# Substitutions in a minibinder against a Cucurbita bHLH96-like protein

The target is a bHLH96-like transcription factor from Cucurbita, possibly a single domain of it. Its site comprises an exposed β-strand, a neighboring helix and nearby loops.

Target sequence: MASTDRSNSSNPNNVIDIEVSMAECHARIKIRCRKFPKQLRKIVSGLHSLRLTVLQLNVSTAHQIALYSFTLKVEEDCALCSEEEISRGVYQLLCRIQEEAFSV

Starting minibinder, 65 residues: MELELEKRQLTPHLVAYRTKEGEAIIIAYYSKKDGVERLNATVPNPQGHKFYFEVENDELKVEVQ

Backbone model:
Amino acid sequence: MASTDRSNSSNPNNVIDIEVSMAECHARIKIRCRKFPKQLRKIVSGLHSLRLTVLQLNVSTAHQIALYSFTLKVEEDCALCSEEEISRGVYQLLCRIQEEAFSV
Amino acid sequence: MELELEKRQLTPHLVAYRTKEGEAIIIAYYSKKDGVERLNATVPNPQGHKFYFEVENDELKVEVQ
């Protein structure tokens, strides 16, 4: 039950849907959102800053919708301790990335 | 420690990134067909490095730090 399901406040038509599951020192994250330029690179960079190391990724895009799936190692120095914390952190990351894309 | 990778195209859609010693560190797939893009990449042993992925001009770009 650890997901944030709300629209980006600066773009009400831009829905971000995130699912997170954790097992031991690993996390799986699924993200559905609009596709924006350089978004994959920025997501990966943000995950690394959160001390979540990418071990595997899958990306599928069609009709301006992007589906990201990540398998991540949760590093020992990661400050995020639950599925809800990870979901919230990733949601905030996506919001920042997409606000940057609209602001120019 | 810097990690230098050599890109080796295995098939039209499948690429490996290997060390100078020949170890494949990244196996990646990228295709775009009928307006649908698909990308899969696996980094089973990052060895303490950070890997970054980007699709530019319908081509997968990988950077290591």

All structures and binding effects here, however plausible, are computed rather than measured.

At the start, binder strand 4 pairs with the target strand: Glu37, Leu39, Ala41 and Val43 form backbone hydrogen bonds with target Thr61, Val59, Leu57 and Leu55, respectively. Binder strand 5 lies against the target helix. Each variant is built on the incumbent, the best design so far, and all substitutions are in the binder.

## 1. Gly35Met and Val43Ile

Gly35Met with Val43Ile is predicted to weaken binding greatly. In the incumbent, loop residue Gly35 grazes target Thr61 and Ala62, while Val43 pairs with target Leu55. The variant has no reliable placement, so its contacts cannot be read. Replacing a flexible glycine may strain the loop, but the two effects are not separated. The starting design stays.

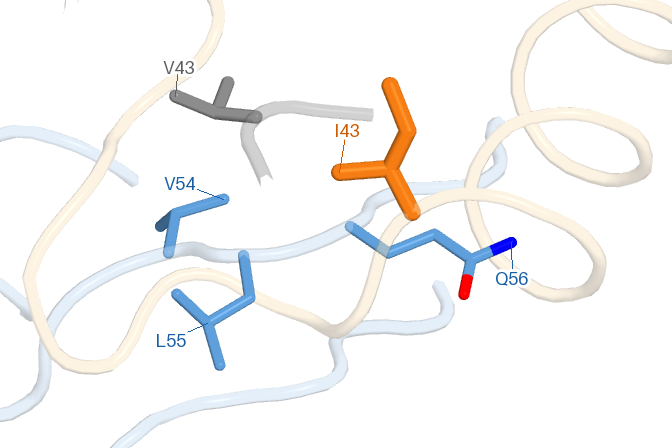
Val43Ile laid onto the earlier pose near target Val54, Leu55 and Gln56, with the old side chain gray, the new one orange and target residues blue. Here and below, any dashes link polar atoms that lie close in one sampled model; the discussion ignores those that don't recur across predictions.

## 2. Thr42Leu and Lys50Arg

With Thr42Leu and Lys50Arg, the binder is expected to bind much as before. Leu42, on strand 4, rests against target Gln56, which threonine only brushes. Arg50, on strand 5, keeps lysine's packing against target His48 but brings its positive charge near target Arg51. Binder Tyr52 gains contact with target Val44, while strand 4 loses contacts with target Asn58, Val59 and Thr61. Gains and losses may cancel, and neither substitution is kept.

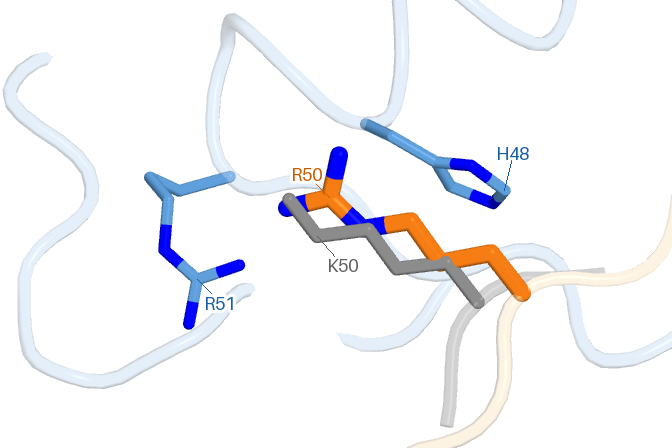
Lys50Arg beside target His48 and Arg51.

## 3. Thr42Leu, Pro44Leu and Lys50Arg

Relative to the incumbent, Thr42Leu, Pro44Leu and Lys50Arg seem to disfavor the modelled complex. Leu44 gives up proline's faint contact with target Leu55, Leu42 only skims that residue, and Arg50 stays on target His48. Binder Leu39 and Phe53 lose their packing against target Val59 and Leu40, respectively. Only Pro44Leu distinguishes this from variant 2, so it appears unhelpful in this background. The incumbent stands.

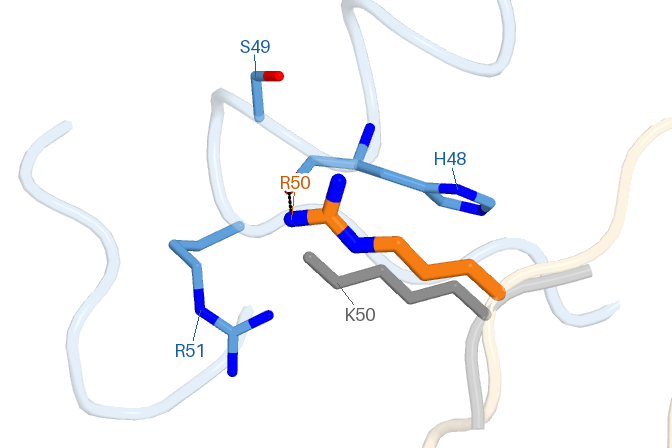
Lys50Arg with target His48, Ser49 and Arg51.

## 4. Glu37Gln, Ala41Gly and Glu54Gln

Predicted binding of the Glu37Gln, Ala41Gly and Glu54Gln variant roughly parallels the incumbent's. The pose, however, differs. Originally, Glu37 and Glu54 form salt bridges with target Lys35 and Lys38, and Ala41 sits against target Leu57. Now Gln37 and the Gly41 backbone hydrogen-bond to target Arg96 and Arg88, respectively, and Gln54 has no stable partner. The tie therefore says little about what the original site tolerates, and the variant is set aside.

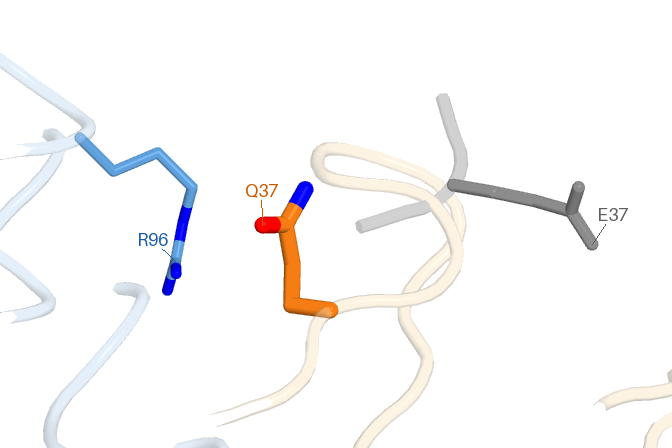
Glu37Gln near target Arg96, with the old binder laid onto the new pose.

## 5. Leu39Val, Ala41Val and Lys50Arg

Incorporating Leu39Val, Ala41Val and Lys50Arg boosts predicted affinity. Val39 and Val41 preserve backbone pairing and packing with target Val59 and Leu57, respectively, and binder Phe53 now reaches target Val44. Arg50 again lies against target His48, near Arg51. Valine is β-branched and favors strands, so the pair may steady the binder's edge while fitting the hydrophobic surface opposite. All three substitutions enter the new incumbent.

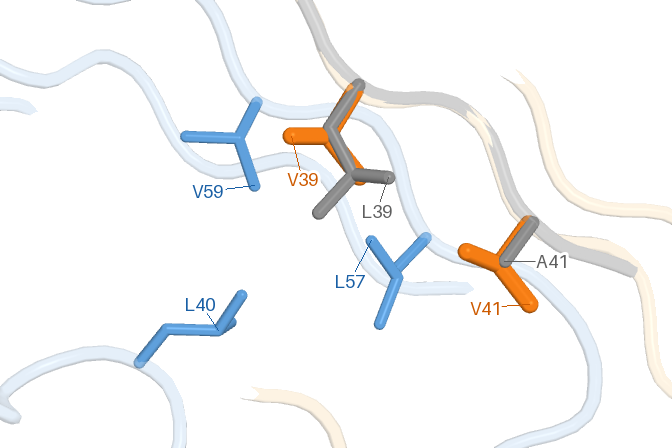
Leu39Val and Ala41Val with target Leu40, Leu57 and Val59.

## 6. Thr42Leu and Pro44Leu

Thr42Leu with Pro44Leu strengthens computed binding, and both carry forward. The contacts do not explain this: Leu42 merely grazes target Leu55, and Leu44 makes no lasting contact. This design differs from variant 3 only in having Val39 and Val41, which supports the value of that pair and suggests that the leucines' effect depends on their neighbors.

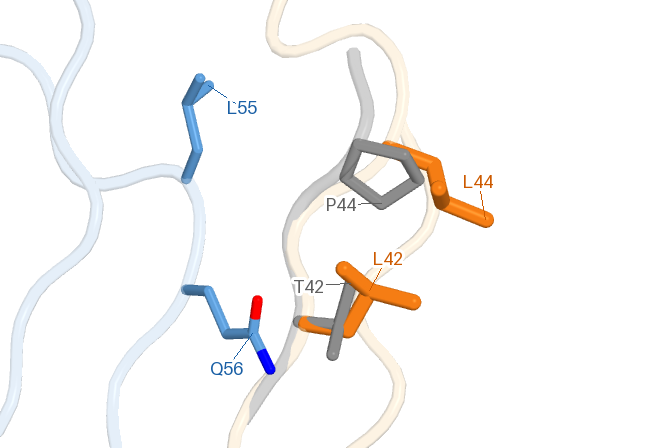
Thr42Leu and Pro44Leu near target Leu55 and Gln56.

## 7. Pro46Phe and Glu54Arg

With Pro46Phe and Glu54Arg, the binder is predicted to bind far less avidly. Phe46, in a loop, keeps proline's contact with target Leu55 and adds Thr53. Arg54 still lies along target Arg41, but now pairs like charges and forfeits the salt bridge to target Lys38. Charge reversal at this basic patch is the likelier cause, although losing proline could also matter. Both are dropped.

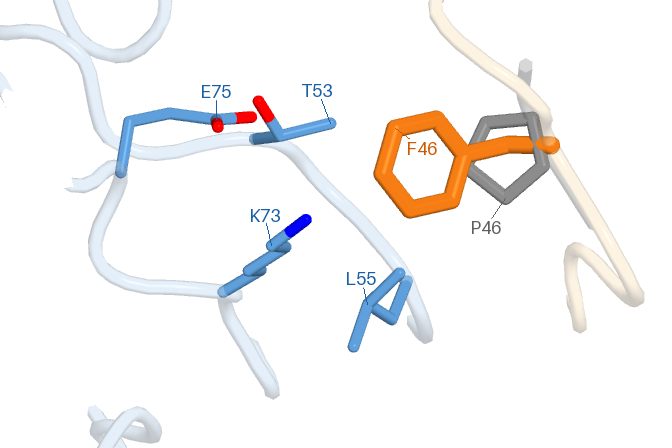
Pro46Phe among target Thr53, Leu55, Lys73 and Glu75.

## 8. Glu4Lys and Val43Ile

Relative to the incumbent, Glu4Lys and Val43Ile seem to leave predicted complex formation essentially unaffected. Binder position 4 has no persistent target contact with either charge. Ile43 keeps valine's interactions with target Leu55 and extends to Val54, without evident benefit. Tolerance of isoleucine here points toward Gly35Met as the problem in variant 1, though the backgrounds differ. The incumbent remains.

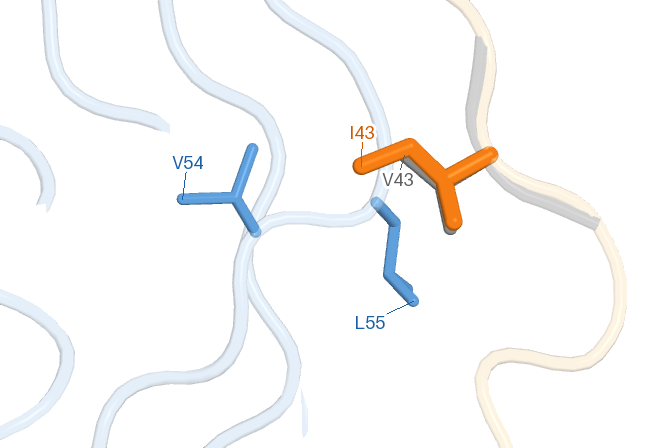
Val43Ile beside target Val54 and Leu55.

## 9. Val41Lys and Arg50Lys

The Val41Lys and Arg50Lys variant falls far short of the incumbent in computed binding and is discarded. No trustworthy pose emerges. Lys50 is compatible with docking in the starting design, so suspicion falls on Lys41, which would put a charge where valine meets the hydrophobic target Leu57.

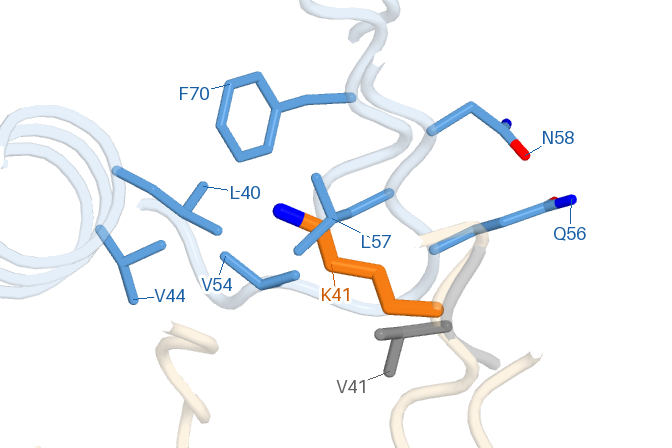
Val41Lys laid onto the earlier pose amid target Leu40, Val44, Leu57, Phe70 and their neighbors.

## 10. Val39Leu, Leu42Glu and Glu54Met

Incorporating Val39Leu, Leu42Glu and Glu54Met is expected to reduce affinity. Leu39 retains the contacts with target Val59, and Glu42 leans on target Gln56. Met54 still covers target Arg41 but cannot form a salt bridge with Lys38, and binder Pro46 leaves target Leu55. The missing charge plausibly contributes, and none of the three is retained.

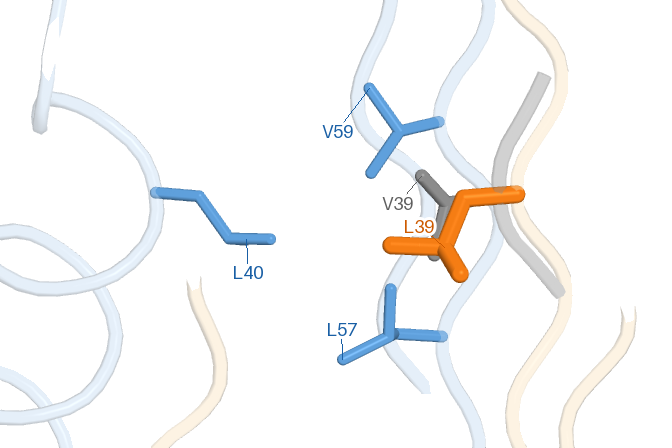
Val39Leu with target Leu40, Leu57 and Val59.

## 11. Val36Ser, Glu37Asn and Val39Met

Val36Ser, Glu37Asn and Val39Met together sharply weaken modelled binding. Ser36, like valine, hardly reaches the target. Backbone pairing survives, but Asn37 loses the salt bridge to target Lys35 and Met39 loses the packing against target Val59. Replacing both valines may also loosen the strand, so backbone bonds alone appear insufficient. The incumbent holds.

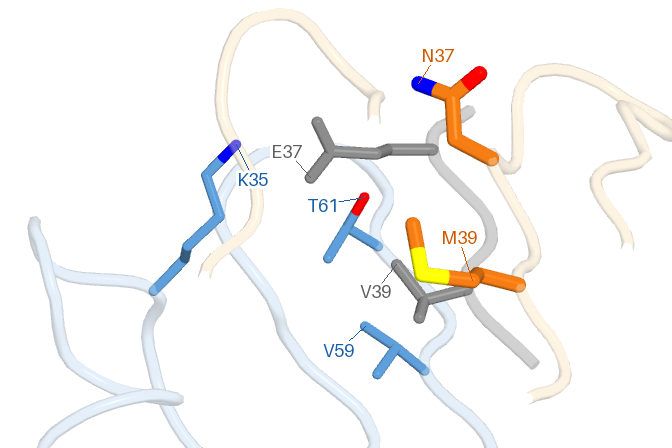
Glu37Asn and Val39Met near target Lys35, Val59 and Thr61.

## 12. Val39Phe, Val43Met and Phe53Gln

With Val39Phe, Val43Met and Phe53Gln, the binder is expected to bind much less avidly, and its placement becomes uncertain. In the incumbent, Phe53 nestles against target Leu40, Val44 and Leu57, a hydrophobic patch that polar glutamine would probably suit poorly. Larger side chains at 39 and 43 may also crowd target Val59 and Leu55. Nothing carries forward.

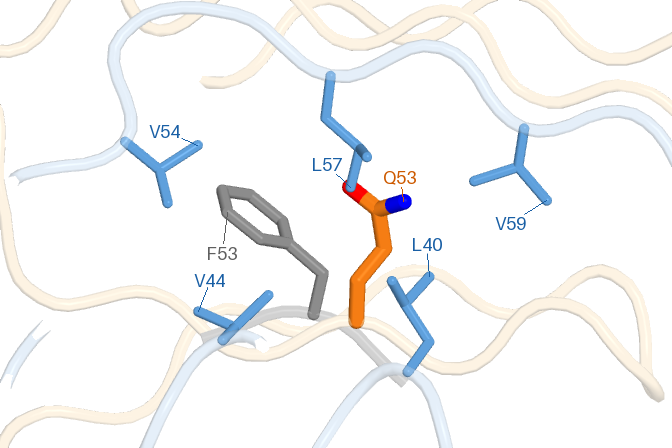
Phe53Gln with target Leu40, Val44, Val54, Leu57 and Val59.

## 13. Val41Ala, Leu42Thr and Arg50Lys

Relative to the incumbent, the reversions Val41Ala, Leu42Thr and Arg50Lys seem to disfavor the predicted complex and are not adopted. Ala41 still meets target Leu57, Thr42 brushes target Leu55 and Gln56, and Lys50 stays against target His48. Binder Pro46 loses its packing with target Leu55. Alanine's smaller surface and lower strand preference may matter, but the cost cannot be assigned to one reversion.

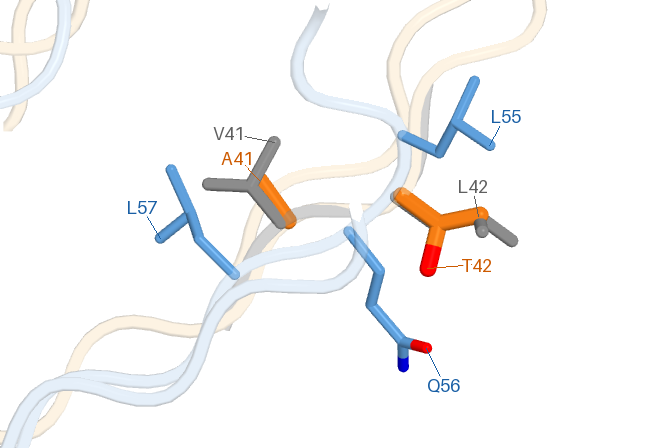
Val41Ala and Leu42Thr beside target Leu55, Gln56 and Leu57.

## 14. Asp34Gly and Val39Leu

The Asp34Gly and Val39Leu variant underperforms the incumbent in predicted binding. Loop position 34 has no regular target partner before or after. Leu39 keeps its contacts with target Val59 and even adds Leu57, so the contacts do not account for the decline. Valine may support the strand better, or glycine may slacken the loop. The incumbent is unchanged.

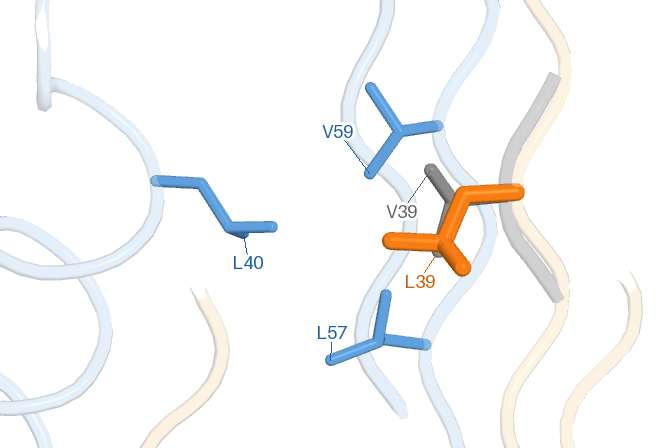
Val39Leu near target Leu40, Leu57 and Val59.

## 15. Pro46Ile and Glu54Gln

Incorporating Pro46Ile and Glu54Gln greatly reduces computed affinity. Ile46 only skims target Thr53 and Val54, whereas proline rests on target Leu55. Gln54 preserves glutamate's approximate shape and its packing against target Arg41, but not the salt bridge to Lys38. Lost charge and lost loop rigidity are both plausible causes. Neither substitution is kept.

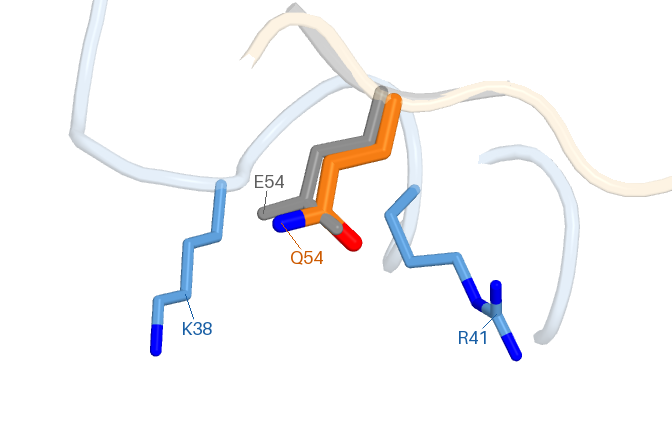
Glu54Gln with target Lys38 and Arg41.

## 16. Glu37Ser and Glu54Val

Glu37Ser with Glu54Val weakens predicted binding. Ser37 maintains backbone pairing with target Thr61 and Val54 touches target Arg41, but their salt bridges to target Lys35 and Lys38 disappear. A new hydrogen bond from binder Arg38 to target Ser60 and packing of binder Val55 against target Val59 apparently fail to compensate. The glutamates stay.

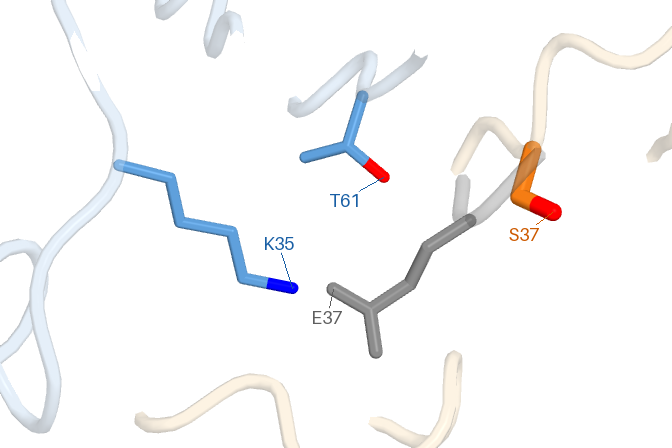
Glu37Ser beside target Lys35 and Thr61.

## 17. Thr19Ala, Ser31His and His49Tyr

With Thr19Ala, Ser31His and His49Tyr, the modelled binder may well bind more avidly, and it becomes the incumbent. These positions, in strand 2, strand 3 and a loop, have no sustained target contact before or after. Elsewhere, the binder's Phe51 backbone gains a hydrogen bond to target His48, and Glu54 adds packing against target Lys38. Binder Val39 and Phe53 lose packing with target Val59 and Leu40. The benefit is presumably indirect, with no single substitution identifiable as its source.

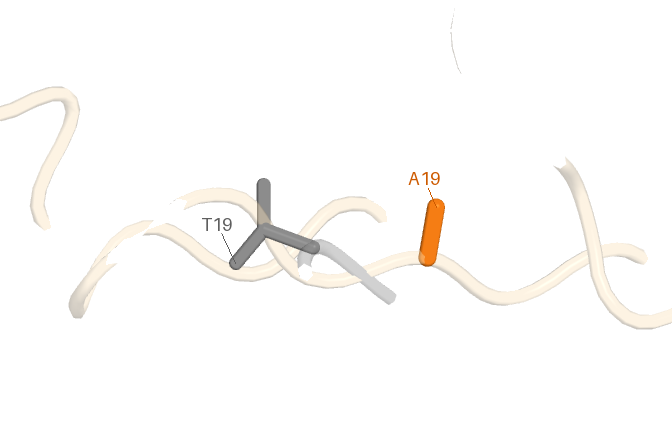
Thr19Ala, with the old binder laid onto the new pose and no target residue close enough to draw.

## 18. Glu37His, Arg50Glu and Glu56Asp

Relative to the incumbent, Glu37His, Arg50Glu and Glu56Asp seem to leave computed complex formation about the same. Glu50 stays against target His48 and replaces the like-charge approach to target Arg51 with a salt bridge. Meanwhile, His37 loses the bridge to target Lys35, and the shorter Asp56 loses that to target Lys38. These changes may offset one another, and the incumbent stays.

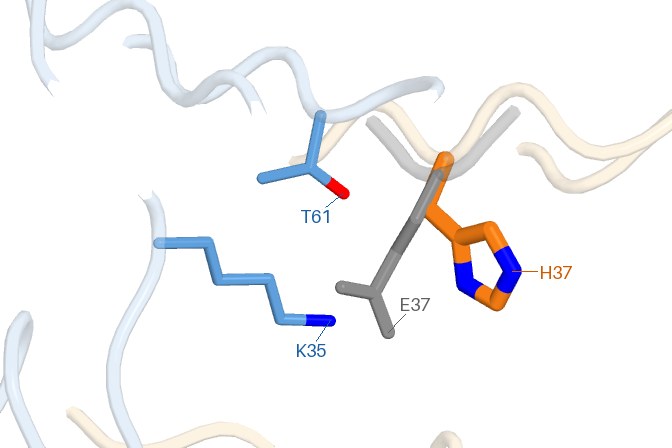
Glu37His near target Lys35 and Thr61.

## The resulting design and the target's preferences

Variant 17 is the overall best, with predicted binding far better than the starting design's. It carries Thr19Ala, Ser31His, Leu39Val, Ala41Val, Thr42Leu, Pro44Leu, His49Tyr and Lys50Arg.

Final sequence: MELELEKRQLTPHLVAYRAKEGEAIIIAYYHKKDGVERVNVLVLNPQGYRFYFEVENDELKVEVQ

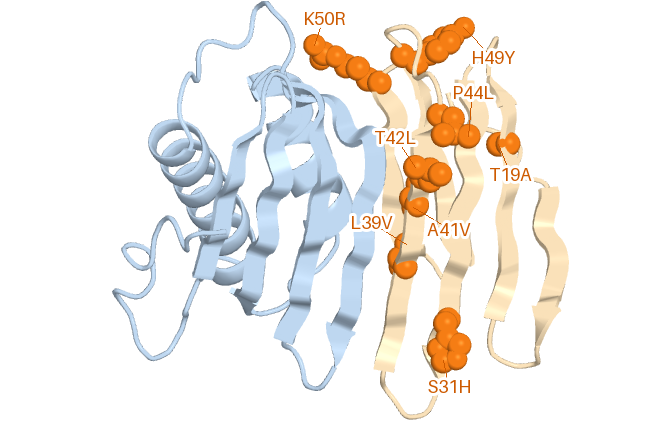
The whole final complex, with the target pale blue, the binder pale orange and side chains that differ from the start as orange spheres.

The predictions favor a binder strand whose positions 37, 39, 41 and 43 pair with target Thr61, Val59, Leu57 and Leu55. Compact, β-branched hydrophobic residues suit it: valine at 39 and 41, and valine or isoleucine at 43. Along the target helix, the favored design keeps aromatic Tyr52 against target Arg41, Ser45 and His48, and Phe53 against target Val44 and the strand's Leu57.

They also favor acidic side chains facing the target's basic residues, with binder Glu54 and Glu56 at Lys38, Glu63 at Arg41 and Glu37 at Lys35. Every variant replacing Glu54 fares worse, except one that changes pose. Glu37 appears more negotiable, and position 50 accepts long side chains of either charge in the combinations tried.

The predictions argue against a charge at binder position 41, larger residues at 39, a polar residue at 53, a positive charge at 54, and replacing Gly35 or Pro46. Each caution comes from grouped substitutions, so it is best rechecked in a new background.